User: What surface does this 68-residue minibinder cover on its target, a DUF402 domain-containing protein from Chloroflexota?

Target: MRQFTIIKRDAASQEQLRYSGVLHQQTAEYLCIDARFELADRDLGYIQLRQGDHFREWFYFGRWYNIFRVGDAQSGALKGWYCNITRPPRLGVQQIMADDLCLDLFVYPDGRALLLDEAEFAQLAISMNERAAARQAVAELRRMVARRQPPFDEISAAIRGRGGSPAPAH

Starting binder: MERREKIRELLRLAREMVRNGIPLAPSFVYVLIEAGHRPTEAAFSSLTDDDLDRLIESARSALRRARQ

Folding the sequences together gives this model.
């Protein structure tokens, strides 16, 4: 199994953490890795994580977002998508790095979307051009969801779940 | 080791791993997403004692391997 290192930096380009995932696919458009949630069950409100839940993570070259699909540990059933707003990633030798801009969009299996951490995003010291790019990324994600474009092609209109609070913890 | 001390130790270890370019377990990322993507005491305060022990041992093991 081929490992990739994912390097998260903050908006000041300071490394906050790095982790490893298993390479699933690399194309001209993205790097896709697999990882698992290995801690005890956690309820985040908008999603309930179980130990062993599968994370499939797309890091798109030239785009201001990545997308994490979360699947149930045993059945593989879709729990939702976690979309992080970032500066475009930089690919290295078995590494990929991006600067996180705090803003996140959670997409439920039925296609409802929850925008997270707006207050933290509002406080970032970034340029007006970067603010516009981040907002355009959110708008693009919402269009992809509405059109069920991959990786949102699993959206089912038959599922009408209630999400958690739109105001996440810090 | 008491719970508060575990939280502080995990934070110290996580920062040391970042300083040395050593990857964390992926579960750190998923915990930190909720807390604004930063390794802080607040971010780790929601973990169970068993998860704190698990992450501490994982971090210590990774640091030991990096010194060999």
């Amino acid at each position: 199994m081929r490992q990739f290192t994912i390097i998260k930096r903050d908006a000041a380009s300071q490394e906050q953490l790095r982790y490893s995932g298993v390479l699933h696919q690399q194309t001209a458009e993205y790097l896709c890795i697999d990882a698992r949630f290995e801690l005890a069950d956690r309820d985040l409100g908008y999603i309930q994580l179980r130990q062993g839940d599968h994370f499939r993570e797309w890091f798109y070259f030239g785009r201001w977002y990545n997308i994490f699909r979360v699947g149930d540990a045993q059945s593989g059933a879709l729990k939702g998508w976690y979309c992080n707003i970032t500066r475009p990633p930089r690919l290295g030798v078995q590494q990929i790095m991006a600067d996180d801009l705090c803003l996140d969009l959670f997409v439920y299996p039925d296609g409802r979307a929850l925008l997270l951490d707006e207050a933290e995003f509002a406080q970032l010291a970034i340029s007006m051009n970067e603010r516009a790019a981040a907002r355009q990324a959110v708008a693009e994600l919402r269009r992809m969801v509405a059109r069920r474009q991959p990786p949102f092609d699993e959206i089912s209109a038959a599922i009408r779940g209630r999400g958690g609070s739109p105001a996440p913890a810090h | 080791m008491e719970r508060r001390e575990k939280i502080r130790e995990l934070l110290r270890l996580a920062r040391e791993m970042v300083r040395n370019g050593i990857p964390l377990a992926p579960s750190f990322v998923y915990v930190l997403i909720e807390a604004g993507h930063r390794p802080t005491e607040a971010a780790f305060s929601s973990l169970t004692d068993d998860d704190l022990d698990r992450l501490i041992e994982s971090a210590r093991s990774a640091l030991r391997r990096a010194r060999q």

Reply: It covers a set of strands bearing the target's aromatic Y19, F37, F55, F68 and Y82, along with neighbouring loops. The binder's second helix lies across this surface. All structures and binding effects here are computed predictions, not measurements.

User: Call the best design so far the parent. What is the binding consequence of Y30D/S46Y/L47Y?

Reply: Greatly reduced predicted binding, with no reliable pose. In the parent, Y30 on helix 2 rests against target F37, F55 and F68 and hydrogen-bonds to E57. Aspartate probably suits neither those rings nor that acid, though the two loop edits may contribute.

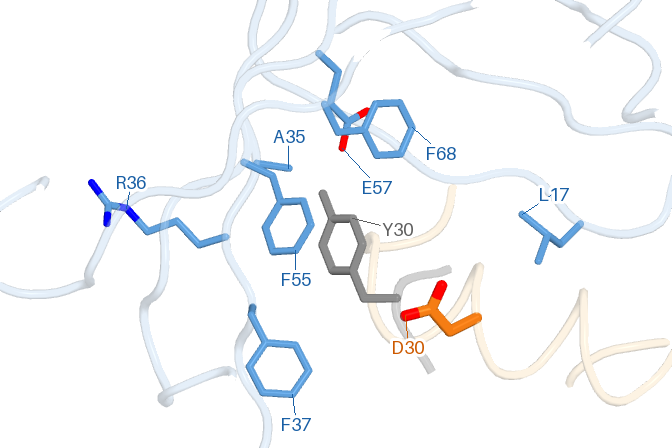
Y30D laid onto the parent's pose near target F37, F55, E57 and F68, with the old side chain gray, the new one orange and target residues blue. Each close-up shows one of several predicted models, with close polar atoms joined by dashes; the description keeps to bonds found in a majority of the models.

User: Does L32F/A59S reduce affinity?

Reply: No, predicted affinity holds, and the parent stays. Either side chain at binder position 32 touches target L17, while position 59, on helix 4, makes no lasting contact.

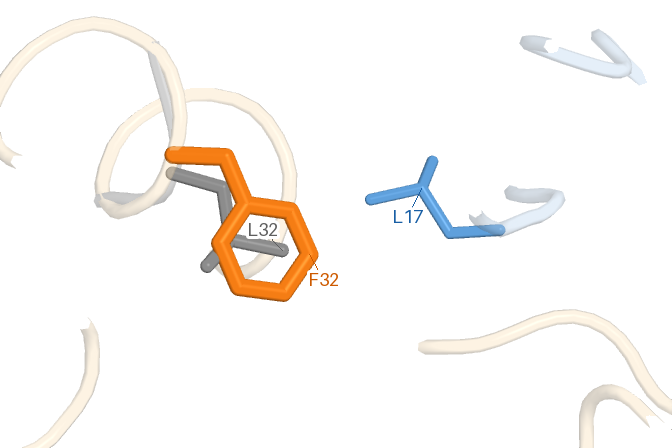
L32F beside target L17.

User: Is the Y30H mutant a worse binder than the parent?

Reply: Yes, it is predicted to bind worse. Histidine keeps the hydrogen bond to target E57 and the contact with F55 but loses F37 and F68, suggesting that the larger ring's packing matters.

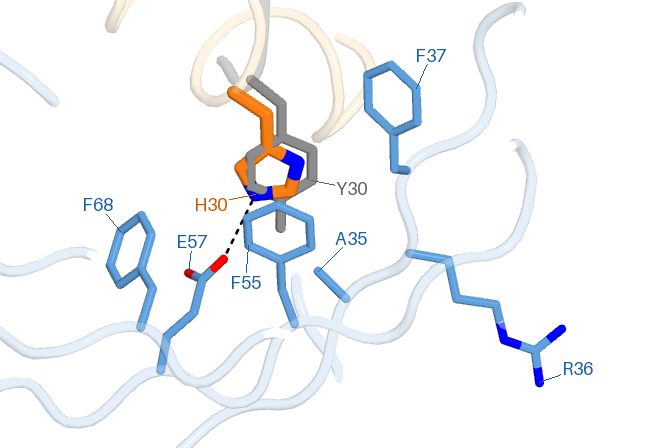
Y30H among target F37, F55, E57 and F68.

User: Summarise the effect of V31Q/H37Y/L47F.

Reply: Much weaker predicted binding, and no dependable pose. The parent's loop residue H37 hydrogen-bonds to target K8 and D100, while its V31 and L47 only graze target L39 and R42. The loss can't be assigned to one edit.

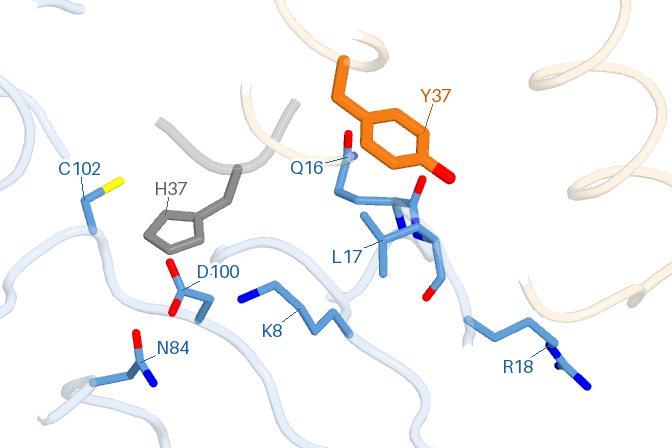
H37Y laid onto the parent's pose near target K8, Q16 and D100.

User: Does P23N lower affinity?

Reply: No, it raises predicted affinity, and this mutant becomes the parent. Asparagine in this binder loop keeps proline's contacts with target R18 and Y19 and adds hydrogen bonds to T5 and S20. These may outweigh two losses elsewhere: binder E34's salt bridge to target R42, and binder H37's hydrogen bond to target K8.

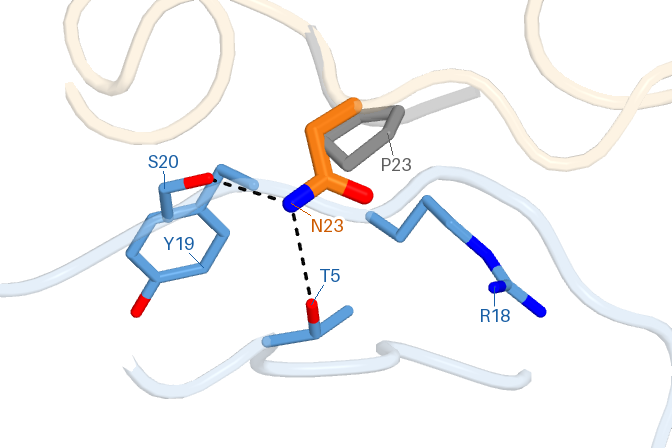
P23N with target T5, R18, Y19 and S20.

User: Is binding worse after L24I/E34M/S46D?

Reply: No, it is predicted to be about the same, so the edits are dropped. Where binder E34 has no stable contact, methionine reaches target L44, F55 and Y82. Binder position 24 keeps its backbone pairing with target R18, and binder D46 makes a backbone hydrogen bond with target R42. The contacts don't explain why the added packing brings no net gain.

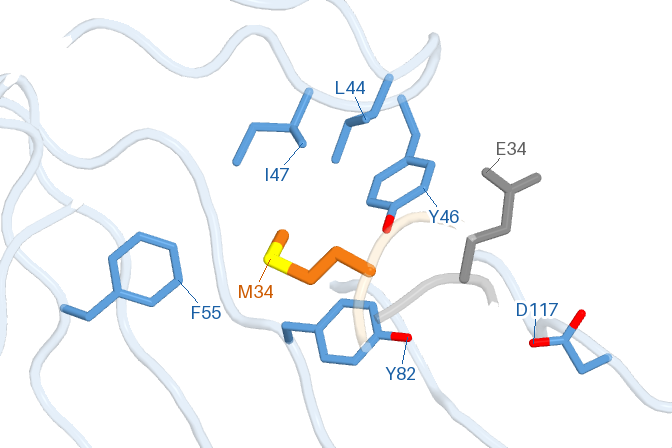
E34M near target L44, Y46, F55 and Y82.

User: What does P26A do to binding?

Reply: Predicted binding is essentially unaltered, and proline stays. Early in helix 2, binder P26 touches target Y19 and A35. Alanine keeps only Y19, which seems enough in this parent.

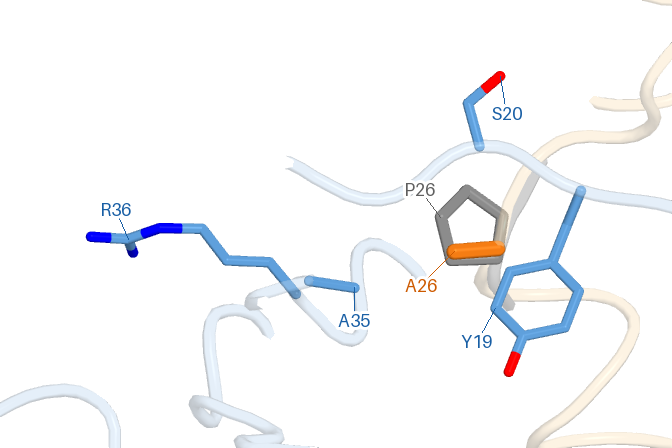
P26A beside target Y19 and A35.

User: Does N23D/Y30V reduce affinity?

Reply: Yes, predicted affinity falls sharply, and no trustworthy pose emerges. Valine at binder position 30 lacks both the ring that meets the target's aromatics and the hydroxyl for target E57. Aspartate may also disturb binder position 23's hydrogen bonds, so either edit could contribute.

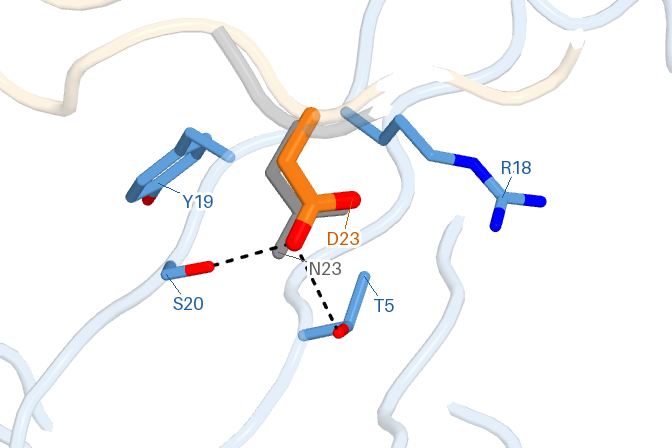
N23D near target T5, R18, Y19 and S20.

User: Is I22V worse than the parent?

Reply: No, it is expected to bind about the same and isn't kept. Either residue in this binder loop only brushes target R18. Binder H37 regains its hydrogen bond to target K8, without evident benefit.

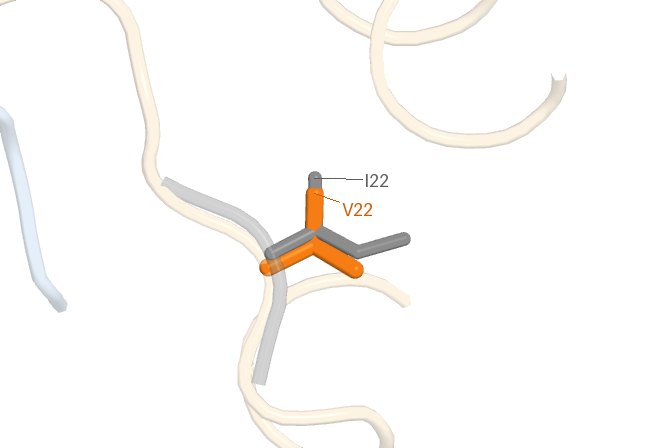
I22V, with no target residue close enough to draw.

User: Summarise the consequence of V29A/E34M/R54L.

Reply: Enhanced predicted binding, making this the parent. Binder M34 again settles against target L44, F55 and Y82, with a backbone hydrogen bond to Y46. Binder A29 keeps target Y19 but gives up L17, and binder L54, on helix 4, hardly meets the target. Elsewhere, binder Y30 gains target Y19 and A35, while binder P26 loses target Y19. The new hydrophobic packing plausibly helps, but E34M brings no gain in its earlier combination, so it can't take sole credit.

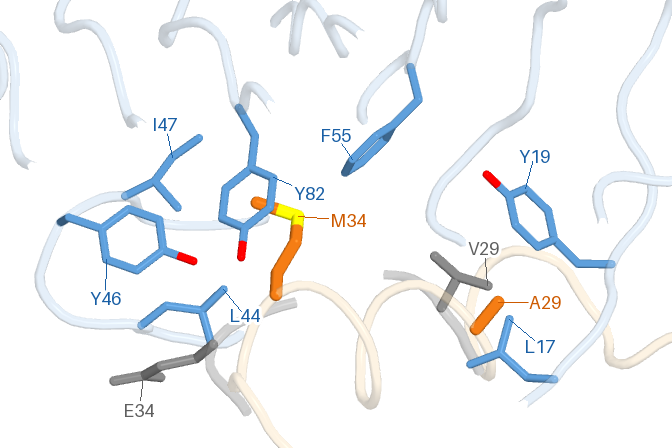
E34M and V29A, with the old binder laid onto the new pose, near target L17, Y19, L44, F55 and Y82.

User: Does S46L weaken binding?

Reply: Yes, it lowers predicted affinity. The binder's loop serine hydrogen-bonds to target R42, whereas leucine manages only a backbone bond. A greasy side chain probably fits poorly beside that charged residue.

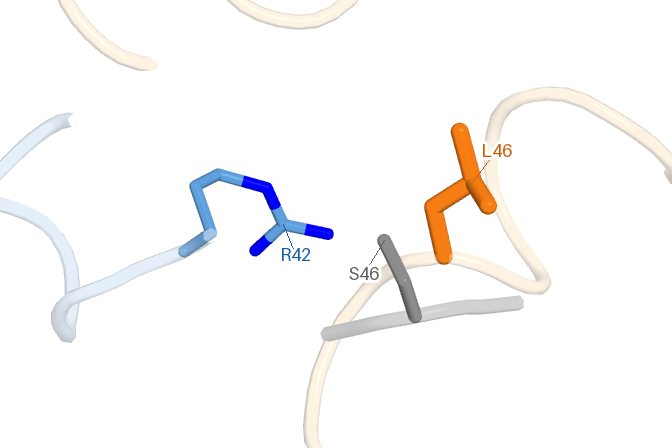
S46L beside target R42.

User: Is the binder worse with N23D alone?

Reply: Yes, it is modelled to bind worse. Aspartate keeps the hydrogen bond to target T5 but loses the one to S20, perhaps because its side chain, unlike asparagine's, cannot donate a hydrogen bond.

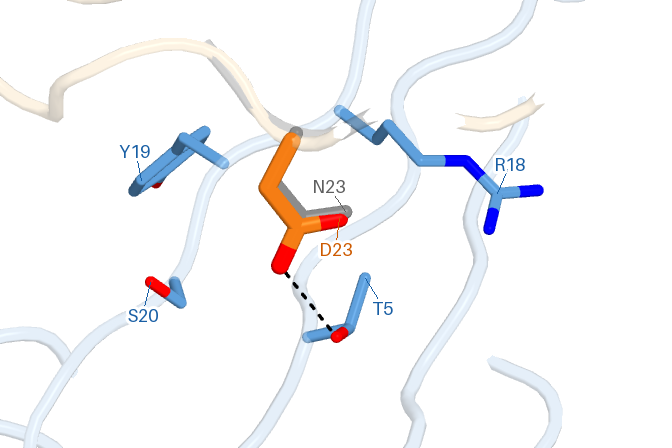
N23D with target T5, R18, Y19 and S20.

User: What is the consequence of P26A in the present parent?

Reply: Greatly reduced predicted binding, with no reliable pose, although the earlier parent tolerates it. Binder P26 here rests on target A35. Possibly, with the nearby binder position 29 trimmed to alanine, the helix depends more on proline's rigidity and packing, but the contacts don't settle this.

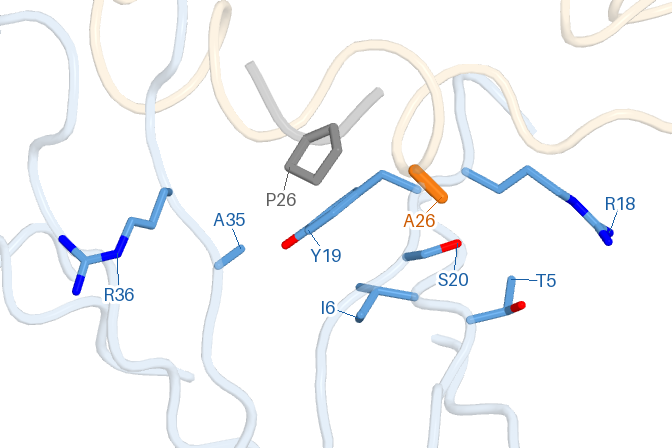
P26A laid onto the parent's pose near target Y19, S20 and A35.

User: Does N23P/M34F reduce affinity?

Reply: No, it raises predicted affinity, and both edits carry forward. Binder F34 keeps target L44, F55 and Y82 and adds L49, though the backbone bond to Y46 goes. Binder P23 gives up the hydrogen bonds to target T5 and S20. An aromatic ring plausibly fills the hydrophobic patch better, but neither edit is tested alone in this parent.

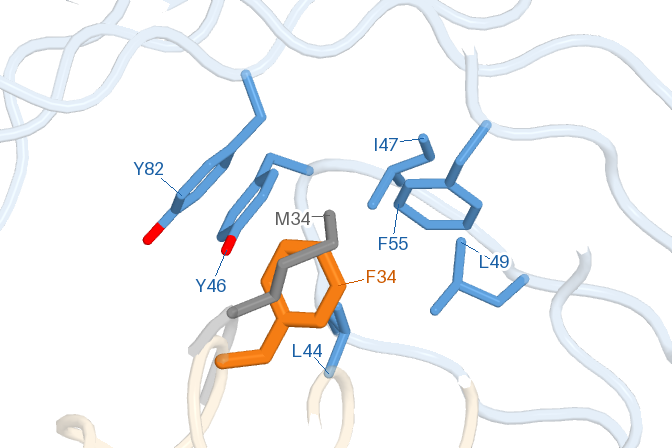
M34F among target L44, L49, F55 and Y82.

User: Is the H37G mutant a worse binder?

Reply: No, it is predicted to bind better and becomes the parent. Histidine lies against target Q16 and D100, whereas glycine only skims Q16 and L17. Lost contact doesn't explain a gain; glycine may relieve crowding or let the loop turn more easily.

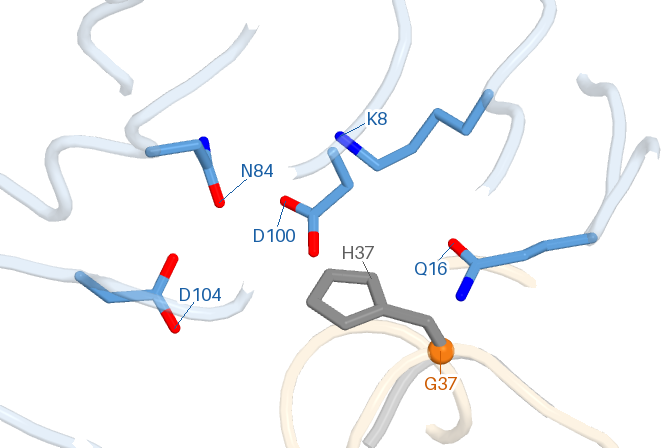
H37G near target K8, Q16 and D100.

User: Summarise what L24I does by itself.

Reply: It leaves predicted binding about level, so leucine stays. This binder loop residue pairs with target R18 backbone to backbone, which either side chain allows.

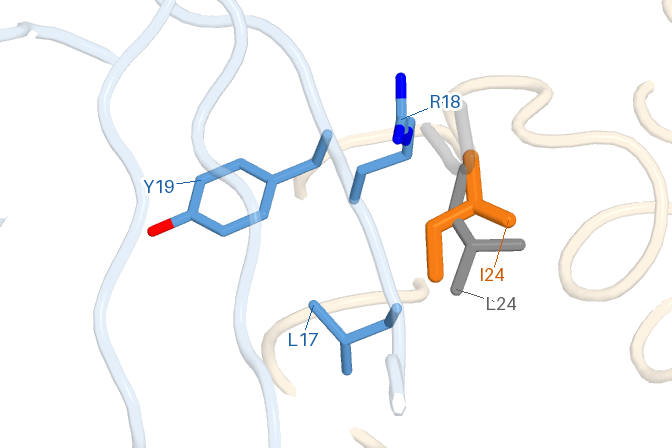
L24I beside target L17, R18 and Y19.

User: Does L24N/S46D/D51Y lower affinity?

Reply: Yes, computed affinity drops. Binder N24 keeps the pairing with target R18, but binder D46 loses hold of target R42. On helix 4, Y51 retains aspartate's contacts with target L39 and A40 and adds R42, while binder L55 comes off target L39. Either lost contact could matter, and the edits can't be separated.

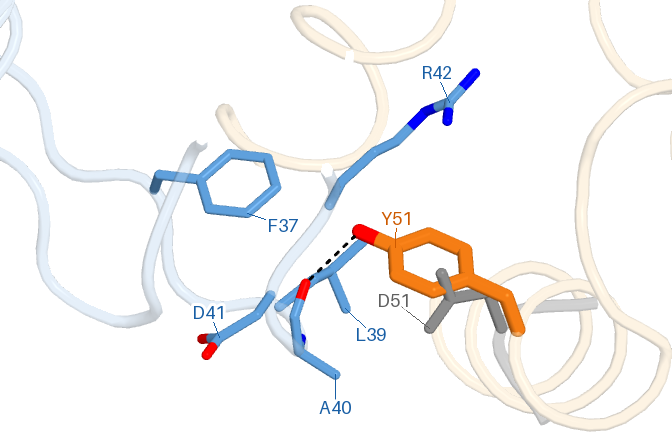
D51Y, with the old binder laid onto the new pose, near target L39, A40 and R42.

User: Is this parent any worse with I22V?

Reply: No, predicted binding is again about the same, and isoleucine stays. Both side chains scarcely reach target R18, so one methyl group probably matters little.

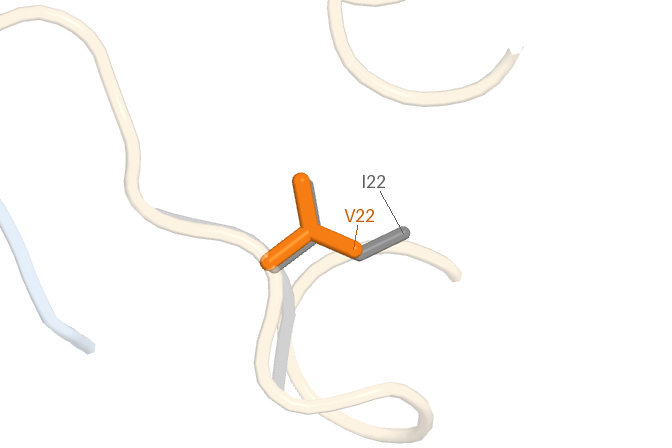
I22V, with no target residue near enough to show.

User: What is the binding consequence of L24I/S46D?

Reply: Essentially unaltered predicted binding, so the parent stands. Binder I24 keeps the backbone pairing with target R18, and binder D46 replaces serine's hydrogen bond to target R42 with a salt bridge. The cost of stripping water from the charges may offset their attraction.

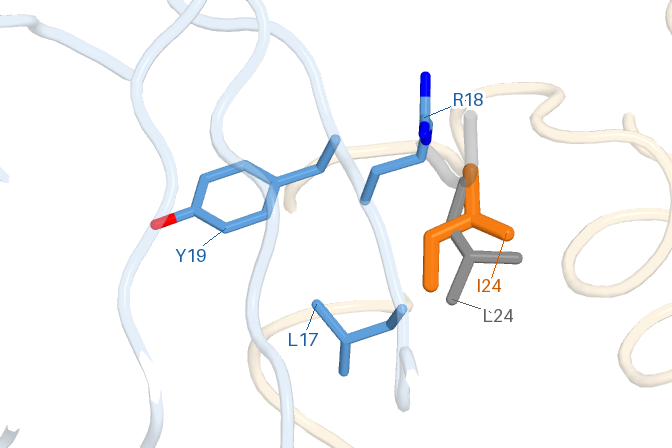
L24I next to target L17, R18 and Y19.

User: Which design is best overall?

Reply: The one carrying V29A/E34F/H37G/R54L, with position 23 back at proline. It is predicted to bind far better than the start, with a confidently modelled interface.

Final binder: MERREKIRELLRLAREMVRNGIPLAPSFAYVLIFAGGRPTEAAFSSLTDDDLDLLIESARSALRRARQ

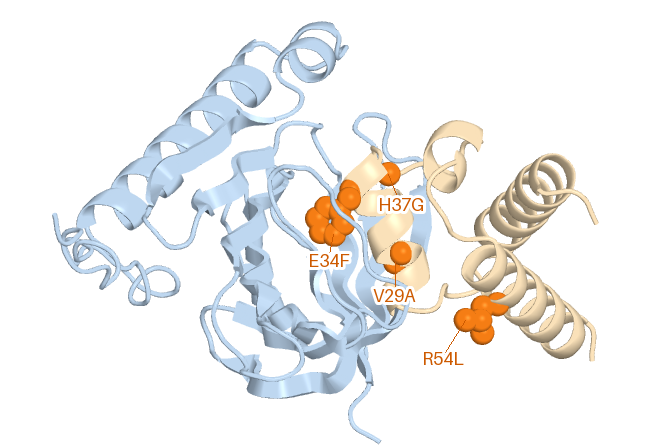
The final complex, with the target pale blue, the binder pale orange and the side chains that differ from the start as orange spheres.

User: What does this target want from a binder?

Reply: The predictions favor two aromatic residues on helix 2. Binder Y30 packs against target A35, F37 and F55 and hydrogen-bonds to E57. Binder F34 covers target L44, L49, F55 and Y82, though gains at that position come only alongside other edits. They also favor proline at binder position 26, at least once V29A/E34M/R54L is in place, and glycine over histidine at 37.

Around that core, the favored design keeps polar links from binder to target: L24's backbone to R18, S27 to the backbone of R36 and E38, R38 to D10, S46 to R42, and D51 to the backbone of A40. Binder position 46 appears to accept serine or aspartate, and 22 and 24 tolerate similar aliphatic residues. At binder position 23, asparagine beats proline and aspartate in single edits, although the best design has proline.

The predictions argue against shrinking binder Y30, putting leucine at 46 or aspartate at 23, and assuming that an edit harmless in one parent stays harmless in another. Aromatics at binder position 47 also deserve caution: both mutants carrying one fare far worse, though each has other edits too.